# Fitting a nanobody to the strands and loop of S-ribosylhomocysteine lyase

A tyrosine stands where a short loop, rich in small residues, runs into a β-strand of S-ribosylhomocysteine lyase from a Candidatus Bathyarchaeota archaeon. It is the landmark of this target site, whose strands also carry several aliphatic side chains and an aspartate.

Target sequence: MQLESFSLDHTKIKAPYVRLSKRVAVPGSSYEISTFDFRLRTPNTELLTPKVTHSLEHLFAVALRAEFEEHQRDLQVLDVSPMGCRTGYYLTVLNPAGALPLSRATEAVRAMLPEALEIRELPGARLEMCGAYREHDFEQAREEIVRLTREEIVSLEKPPLLG

Starting nanobody (VHH): QVQLQESGGGLVQAGGSLRLSCAASGNISSFFLMGWYRQAPGKEREFVAGIINNIVIGYADSVKGRFTISRDNAKNTVYLQMNSLKPEDTAVYYCAVALDPRNLSGLGLDYWGQGTQVTVSS

In silico complex, binder last:
Amino acid sequence: MQLESFSLDHTKIKAPYVRLSKRVAVPGSSYEISTFDFRLRTPNTELLTPKVTHSLEHLFAVALRAEFEEHQRDLQVLDVSPMGCRTGYYLTVLNPAGALPLSRATEAVRAMLPEALEIRELPGARLEMCGAYREHDFEQAREEIVRLTREEIVSLEKPPLLG
Amino acid sequence: QVQLQESGGGLVQAGGSLRLSCAASGNISSFFLMGWYRQAPGKEREFVAGIINNIVIGYADSVKGRFTISRDNAKNTVYLQMNSLKPEDTAVYYCAVALDPRNLSGLGLDYWGQGTQVTVSS
């Protein structure tokens, strides 16, 4: 009977989700550095293209920083970097110890998506600002964001139980 | 490899000011995490102030409001402006850096300077 509640179809939890990858204390400080996985595509499905991946990196870097500056000034985005498999991003955040639980990070990700759609011109896509300034697909990146706004982005606290 | 050189220490009367500098040299593309630590005789080394990506990550409570950390990326230099100095600020001050804060290990800092003495007389 108890095992049936654990066997609920959690094994079918798919992208999109946010999960905590790691936390590292800054020595002697009350701050820590938290790394979250923001997964956009389920790994066994179609990957993001390199151009879309690069455009989303710039959009998320701007939108997530804006979200923190408006609502959580002691939380600062240090980096937004694509996963090598092009299914998601690592979000690296500087936060006071204990101040950024996974649920709050997921809320910030959800909130930044409509803000990213308000961006009318791809940030940092000029030669002097970006090492690969032509490697972008802004319109398809916007379409990916639109898709994400229509989906439930899960705080992945526990891995699903497997049979 | 990165070499760090602190400067600006010395003897100062209580209430006075000093500005510490830490210049980086060697094979670097940029600093990412930069911090000041200090060690008084017979005490453990303690965090004083830190900066990541030109964002101040904090100050020790004992120096808050009196010390200011800043960074000059063009010179690969971090500064610690120390005002209203007190005798308890007497210590060897160390500059420390990490090039990628996502790879912080045990102490979290990859390179340390040799230290500069600050002595605050009453």
């Amino acid at each position: 009977m108890q095992l049936e509640s654990f066997s609920l179809d959690h094994t079918k939890i798919k992208a999109p989700y946010v999960r905590l990858s790691k936390r590292v204390a800054v020595p002697g400080s009350s701050y820590e550095i938290s790394t979250f996985d923001f997964r956009l595509r389920t790994p066994n499905t179609e990957l993001l293209t390199p151009k879309v991946t690069h455009s989303l990196e710039h959009l998320f870097a701007v939108a997530l920083r804006a979200e923190f500056e408006e609502h959580q000034r002691d939380l600062q985005v240090l980096d937004v970097s694509p996963m090598g498999c092009r299914t998601g991003y690592y979000l690296t955040v500087l936060n006071p110890a204990g101040a950024l639980p996974l649920s709050r990070a997921t809320e910030a990700v959800r909130a930044m998506l409509p803000e990213a759609l308000e961006i009318r011109e791809l940030p940092g896509a000029r030669l002097e600002m970006c090492g690969a300034y032509r490697e972008h697909d802004f319109e398809q990146a916007r379409e990916e964001i639109v898709r994400l706004t229509r989906e439930e982005i899960v705080s992945l606290e526990k891995p699903p139980l497997l049979g | 490899q990165v070499q760090l050189q602190e400067s600006g220490g010395g003897l100062v009367q209580a209430g006075g000011s000093l500005r510490l500098s830490c210049a980086a040299s060697g094979n670097i593309s940029s600093f990412f995490l930069m911090g000041w630590y200090r060690q008084a005789p017979g005490k453990e080394r303690e965090f004083v102030a830190g900066i990541i990506n030109n964002i101040v990550i904090g100050y020790a409570d004992s120096v808050k409001g009196r010390f200011t950390i800043s960074r000059d990326n063009a010179k690969n230099t971090v500064y610690l402006q120390m005002n209203s100095l007190k005798p308890e600020d007497t210590a060897v001050y160390y500059c420390a850096v990490a090039l990628d804060p996502r790879n912080l290990s045990g102490l979290g800092l990859d390179y340390w300077g040799q230290g500069t003495q600050v002595t605050v007389s009453s």

Every verdict on binding comes from a modelled interface, so structures and outcomes alike are computed, not measured. Numbering runs sequentially along each chain and follows no antibody scheme. All edits are to the binder, and each variant is compared with the reference, meaning the best design so far. At first that is the starting nanobody, which cannot be placed reliably on the target.

## CDR3, CDR2 and the target's strands

The first variant combines Pro101Ser and Gly106Asp in CDR3, where neither original residue has an identifiable partner. The pair is predicted to make no real difference and is not kept. The binder still has no dependable position, so there are no contacts to interpret.

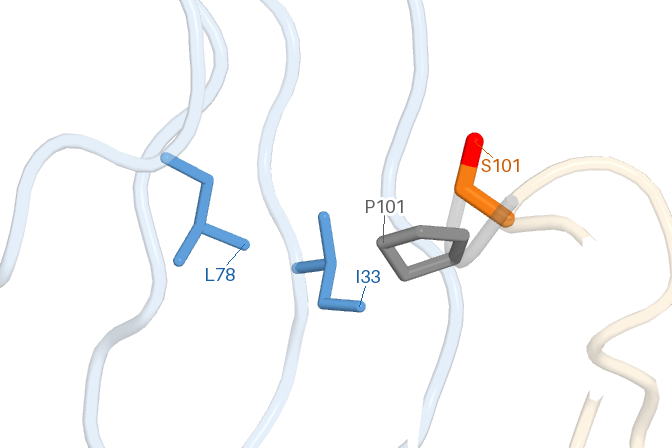
Pro101Ser is shown with target Ile33 and Leu78, with the old side chain in gray, the new one in orange and the target's residues in blue. Throughout, dashed lines are the polar contacts of just the one model drawn; the description keeps to bonds found in a majority of the models.

Pro101Phe replaces the same unplaced proline with an aromatic ring. This is a predicted gain, and the variant becomes the reference. The binder now has a defined pose, with Phe101 against target Asp79 and Thr92. A broad, flat side chain probably gives CDR3 something to rest on the strands with, and removing proline may also free the backbone.

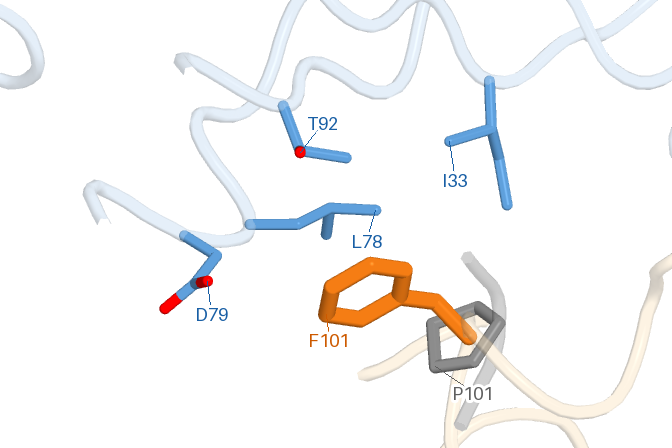
Pro101Phe is shown with target Ile33, Leu78, Asp79 and Thr92.

Next come Phe101Leu and Ser105Tyr, which change that ring on target Asp79 and Thr92 and a CDR3 serine that grazes target Val24. The result is a poorer predicted binder. Leu101 lies against target Ile33 and Thr92, while Tyr105 meets target Lys22 and Val24 and hydrogen-bonds to Thr35. Binder Arg102, meanwhile, loses its salt bridge to target Asp79. The new contacts may not make up for the missing ring, although the two edits cannot be judged separately.

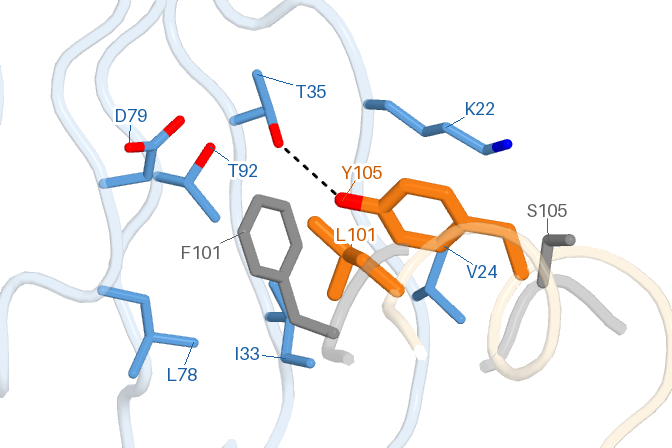
Phe101Leu and Ser105Tyr appear with target Lys22, Val24, Ile33, Thr35, Leu78, Asp79 and Thr92.

Another variant pairs Ile57Tyr in CDR2 with Arg102Phe in CDR3. In the reference, Ile57 leans on target Tyr31 and makes a backbone hydrogen bond to target Ser29, while Arg102 pairs with target Asp79. Together the edits are predicted to be very harmful, and the binder can no longer be placed with confidence. A bulky tyrosine might crowd the target's loop, but neither edit is tried alone.

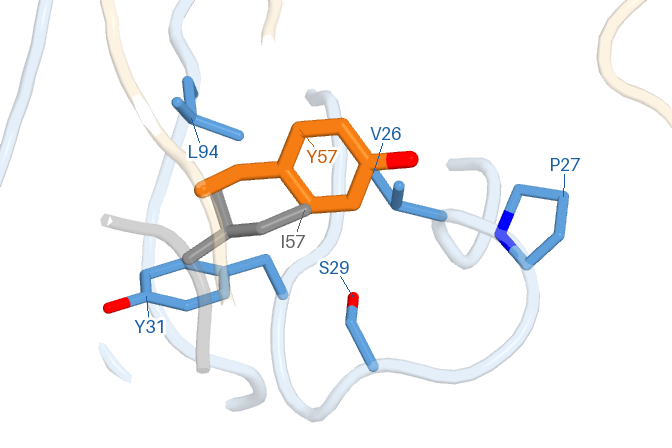
Ile57Tyr is shown with target Val26, Pro27, Ser29, Tyr31 and Leu94.

Phe101Arg puts a positive charge where the ring meets target Asp79 and Thr92. It is expected to hurt, so Phe101 stays. The nearby aspartate might suggest a salt bridge, yet no reliable pose emerges. The position seems to need a broad nonpolar surface more than a complementary charge.

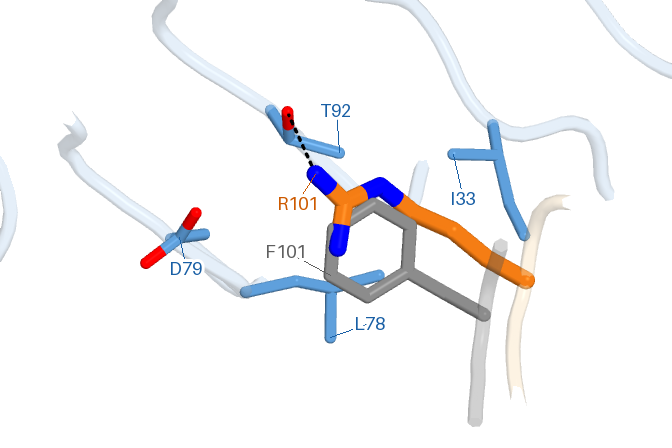
Phe101Arg appears with target Ile33, Leu78, Asp79 and Thr92.

## CDR3 around target Asp79

Arg102His changes only the arginine that forms the salt bridge with target Asp79. The edit is predicted to be harmless, with no advantage either, and the reference stands. His102 finds no consistent partner, while binder Ile57 picks up target Val26. This suggests that the salt bridge is worth little, as is common when charged groups can be satisfied by water instead.

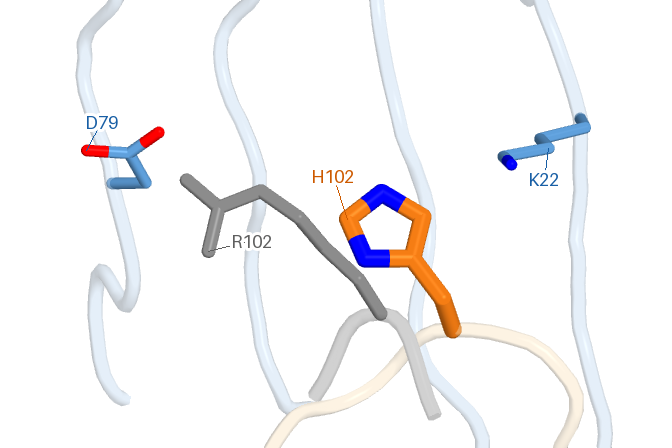
Arg102His is shown with target Lys22 and Asp79.

Arg102Ser and Leu104Phe alter that same partner of target Asp79 and a leucine resting on target Pro27. The combination brings a predicted loss. Ser102 only brushes target Lys22, and Phe104 has no lasting contact, although binder Ile57 again reaches target Val26. Since histidine can replace the arginine, the lost leucine contact is the likelier cause, but the serine may contribute.

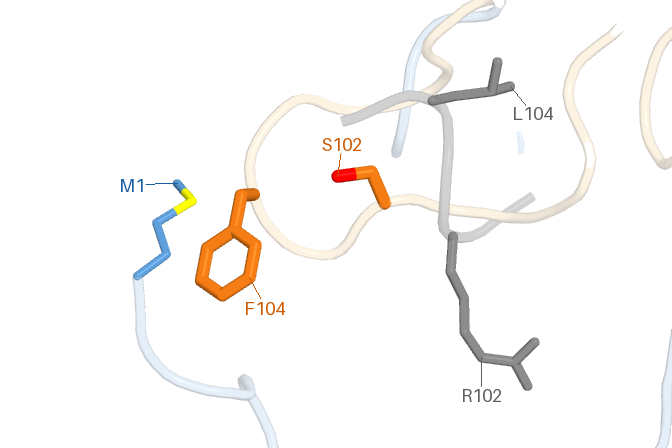
Leu104Phe and Arg102Ser are shown with target Met1, with the old binder laid onto the new pose.

With Arg102Tyr, a large neutral ring replaces the charge facing target Asp79. Predicted binding is about the same, and arginine is retained. Tyr102 makes only glancing contact with target Lys22 and Asp79, which supports the idea that this position carries little of the interface.

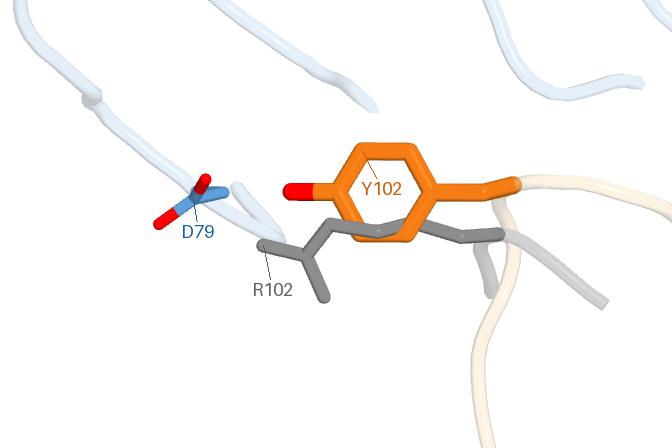
Arg102Tyr appears with target Asp79.

## CDR1 and its surroundings

Leu33Phe enlarges a CDR1 residue that only just reaches target Val26. The edit is predicted to be neutral and is not adopted. The ring touches that valine as lightly as leucine does, so its extra surface apparently goes unused.

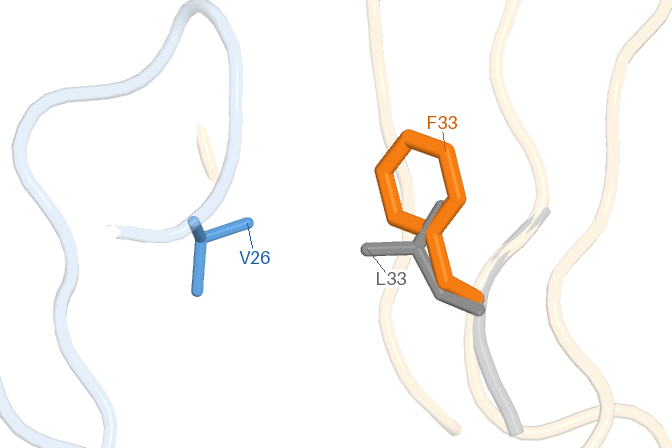
Leu33Phe is shown with target Val26.

Next door, Phe32Glu substitutes an acid for a ring seated on target Ile33 and Leu78. This variant is a poorer predicted binder. Glu32 holds no stable contact. Binder Ile52, Ile57 and Phe101 also lose target Leu94, Tyr31 and Asp79, respectively, though binder Leu104 gains target Val24. A carboxylate is costly to bury against aliphatic side chains, and the wider changes suggest that Phe32 helps to seat the other binder loops.

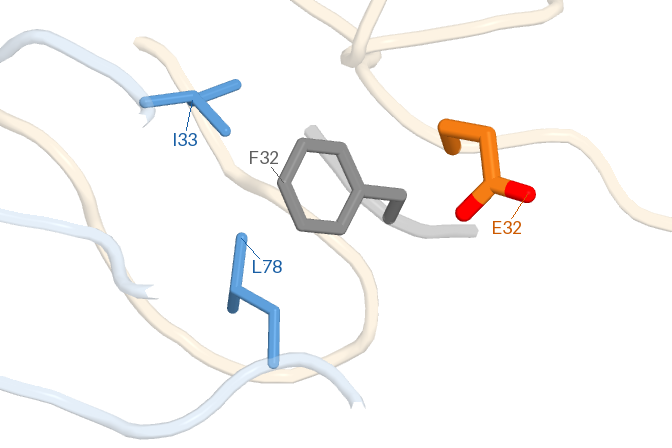
Phe32Glu appears with target Ile33 and Leu78.

Phe32Ile swaps the same ring on target Ile33 and Leu78 for a branched hydrocarbon. It too is predicted to be harmful, and the pose becomes uncertain. Hydrophobicity alone therefore seems insufficient here, and the reach or flatness of phenylalanine probably matters.

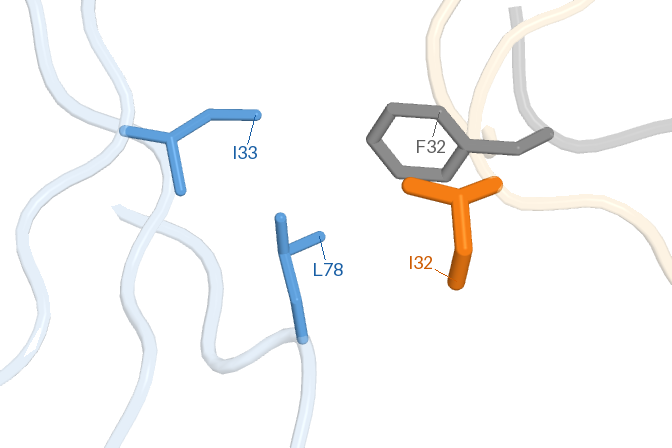
Phe32Ile is shown with target Ile33 and Leu78.

Met34Thr in CDR1 and Asp100His in CDR3 change residues that have no regular contact with the target. The pair is predicted to be helpful, and both edits enter the reference. Neither new residue engages the target steadily, but CDR2 rearranges its contacts. Binder Ile52 and Val56 now meet target Tyr31 in place of binder Ile57, and binder Asn53 settles against target Leu78. An indirect effect on loop shape is plausible, though the contacts reveal neither the mechanism nor which edit is responsible.

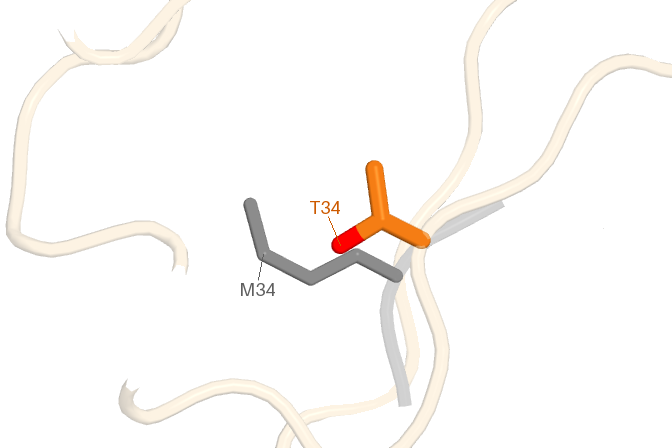
Met34Thr is shown with no target residue close enough to be drawn.

## Where the CDRs span the strands and the Tyr31 loop

Phe32Leu and Gly58Tyr change the CDR1 ring on target Ile33 and Leu78 and a CDR2 glycine that skims target Tyr31. The predicted loss is large. Tyr58 hydrogen-bonds to the backbone of target Pro27 and lies along Gly28 and Ser29, but Leu32 scarcely reaches the ring's former partners. Binder Phe47 and Val56 lose target Ser29 and Asp74, respectively, and the salt bridge from binder Arg102 breaks. Removing Phe32 is a likely contributor, given the other edits there, and the tyrosine may also displace its neighbours.

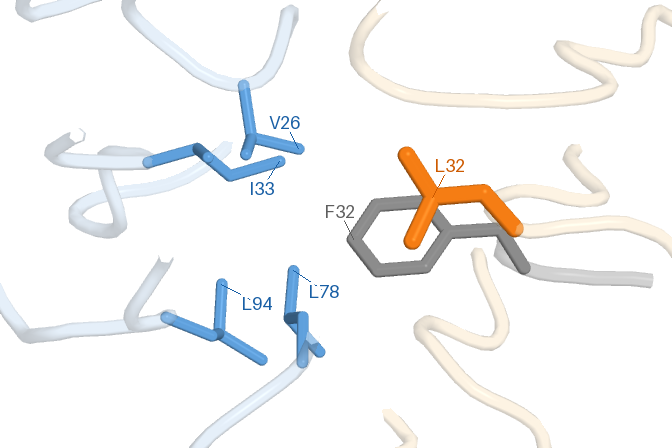
Phe32Leu appears with target Val26, Ile33, Leu78 and Leu94.

Leu33Tyr comes with Phe101Leu. Binder Leu33 is in light contact with target Val26, and Phe101 in the current reference covers target Ile33, Leu78 and Thr92. These edits are expected to hurt badly. The pose shifts, with Tyr33 against target Val26 and Leu101 against target Val24 and Ile33. Binder Ile57 gains target Val26, but CDR2 gives up its recently acquired contacts with target Tyr31 and Leu78. Both variants containing Leu101 fare worse, which points to a need for the ring, although each includes a second edit.

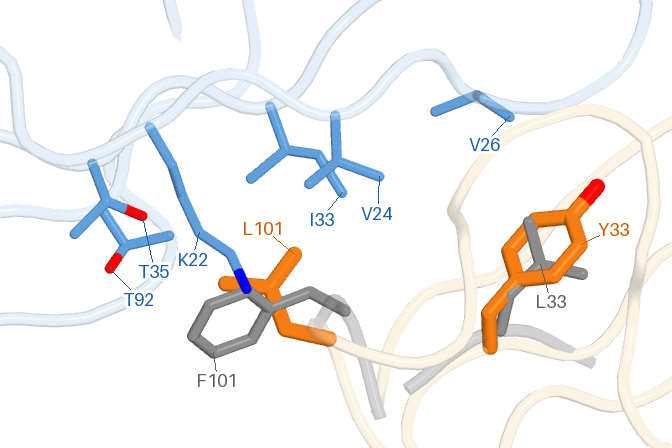
Phe101Leu and Leu33Tyr are shown with target Lys22, Val24, Val26, Ile33, Thr35 and Thr92, with the old binder laid onto the new pose.

Asn53Ile makes a polar CDR2 residue hydrophobic where it sits against target Leu78. The variant is a much poorer predicted binder. Ile53 hardly meets that leucine, and binder Val56 loses target Asp74. Asparagine tolerates backbone shapes that β-branched isoleucine disfavors, so loop geometry may matter more here than matching a nonpolar partner. The contacts alone do not explain the size of the loss.

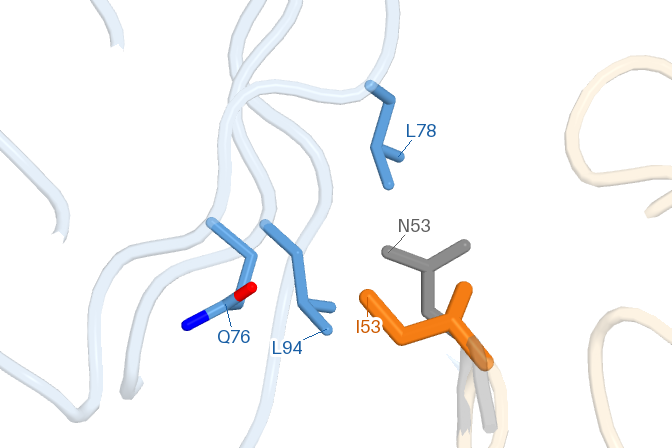
Asn53Ile appears with target Gln76, Leu78 and Leu94.

Gly58Asp adds a short acidic side chain where glycine makes faint contact with target Tyr31. It gives a large predicted gain and becomes the reference. Asp58 hydrogen-bonds to target Ser29 and Ser30, including the Ser30 backbone, and rests against Tyr31. Binder Leu33 also closes in on target Val26. A carboxylate is a good acceptor for serine hydroxyls and backbone amides, so it probably fastens CDR2 to a polar turn that glycine leaves unused.

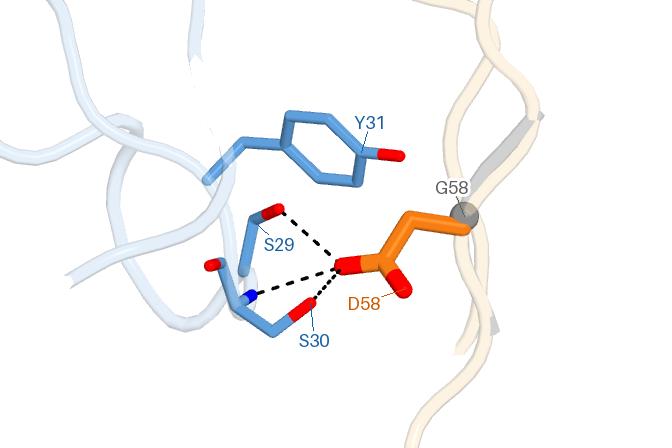
Gly58Asp is shown with target Ser29, Ser30 and Tyr31.

## The interface as a whole

The best design carries Met34Thr, Gly58Asp, Asp100His and Pro101Phe. It is a far better predicted binder than the starting nanobody, and its interface is modelled with confidence.

Final sequence: QVQLQESGGGLVQAGGSLRLSCAASGNISSFFLTGWYRQAPGKEREFVAGIINNIVIDYADSVKGRFTISRDNAKNTVYLQMNSLKPEDTAVYYCAVALHFRNLSGLGLDYWGQGTQVTVSS

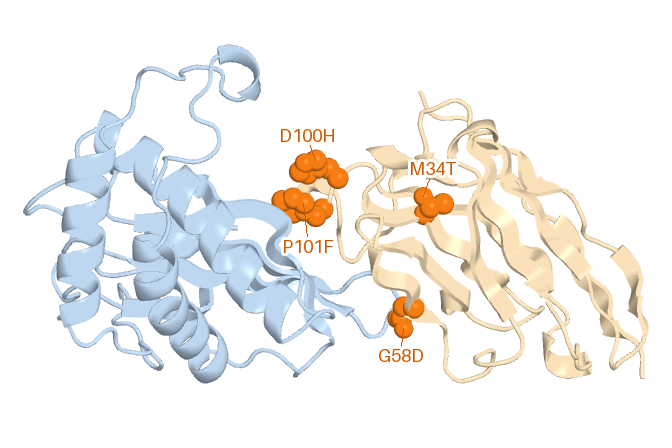
The whole final complex is shown with the target in pale blue, the binder in pale orange and the side chains that differ from the start as orange spheres.

The predictions favor a binder that covers the target's nonpolar strand residues and hydrogen-bonds to the adjoining loop. On the strands, phenylalanine is the preferred residue among those tried at binder positions 32 and 101. Both rings lie on target Ile33 and Leu78, and Phe101 extends to target Thr92. At the loop, the preference is for a short hydrogen-bond acceptor, binder Asp58, facing target Ser29 and Ser30.

Around these, binder Ile52 and Val56 supply aliphatic surface for target Tyr31 and Leu94, and binder Asn53 meets target Leu78. Binder Leu33, Leu104 and Leu109 gather around target Val26 and Pro27. The framework takes part too, though it is never edited: binder Tyr37 hydrogen-bonds to the backbone of target Pro27, and binder Phe47 lies over target Gly28 and Ser29. Binder Thr34 and His100 are favored as a pair despite lacking steady contacts, whereas position 102 accepts histidine or tyrosine despite losing its salt bridge.

The predictions argue against charged or smaller aliphatic replacements for binder Phe32 and Phe101, and against isoleucine at position 53. Aromatic residues at binder positions 57, 58, 104 and 105 also call for caution, though each appears only alongside another edit. Above all, they discourage gaining a new contact at the expense of the rings on the strands.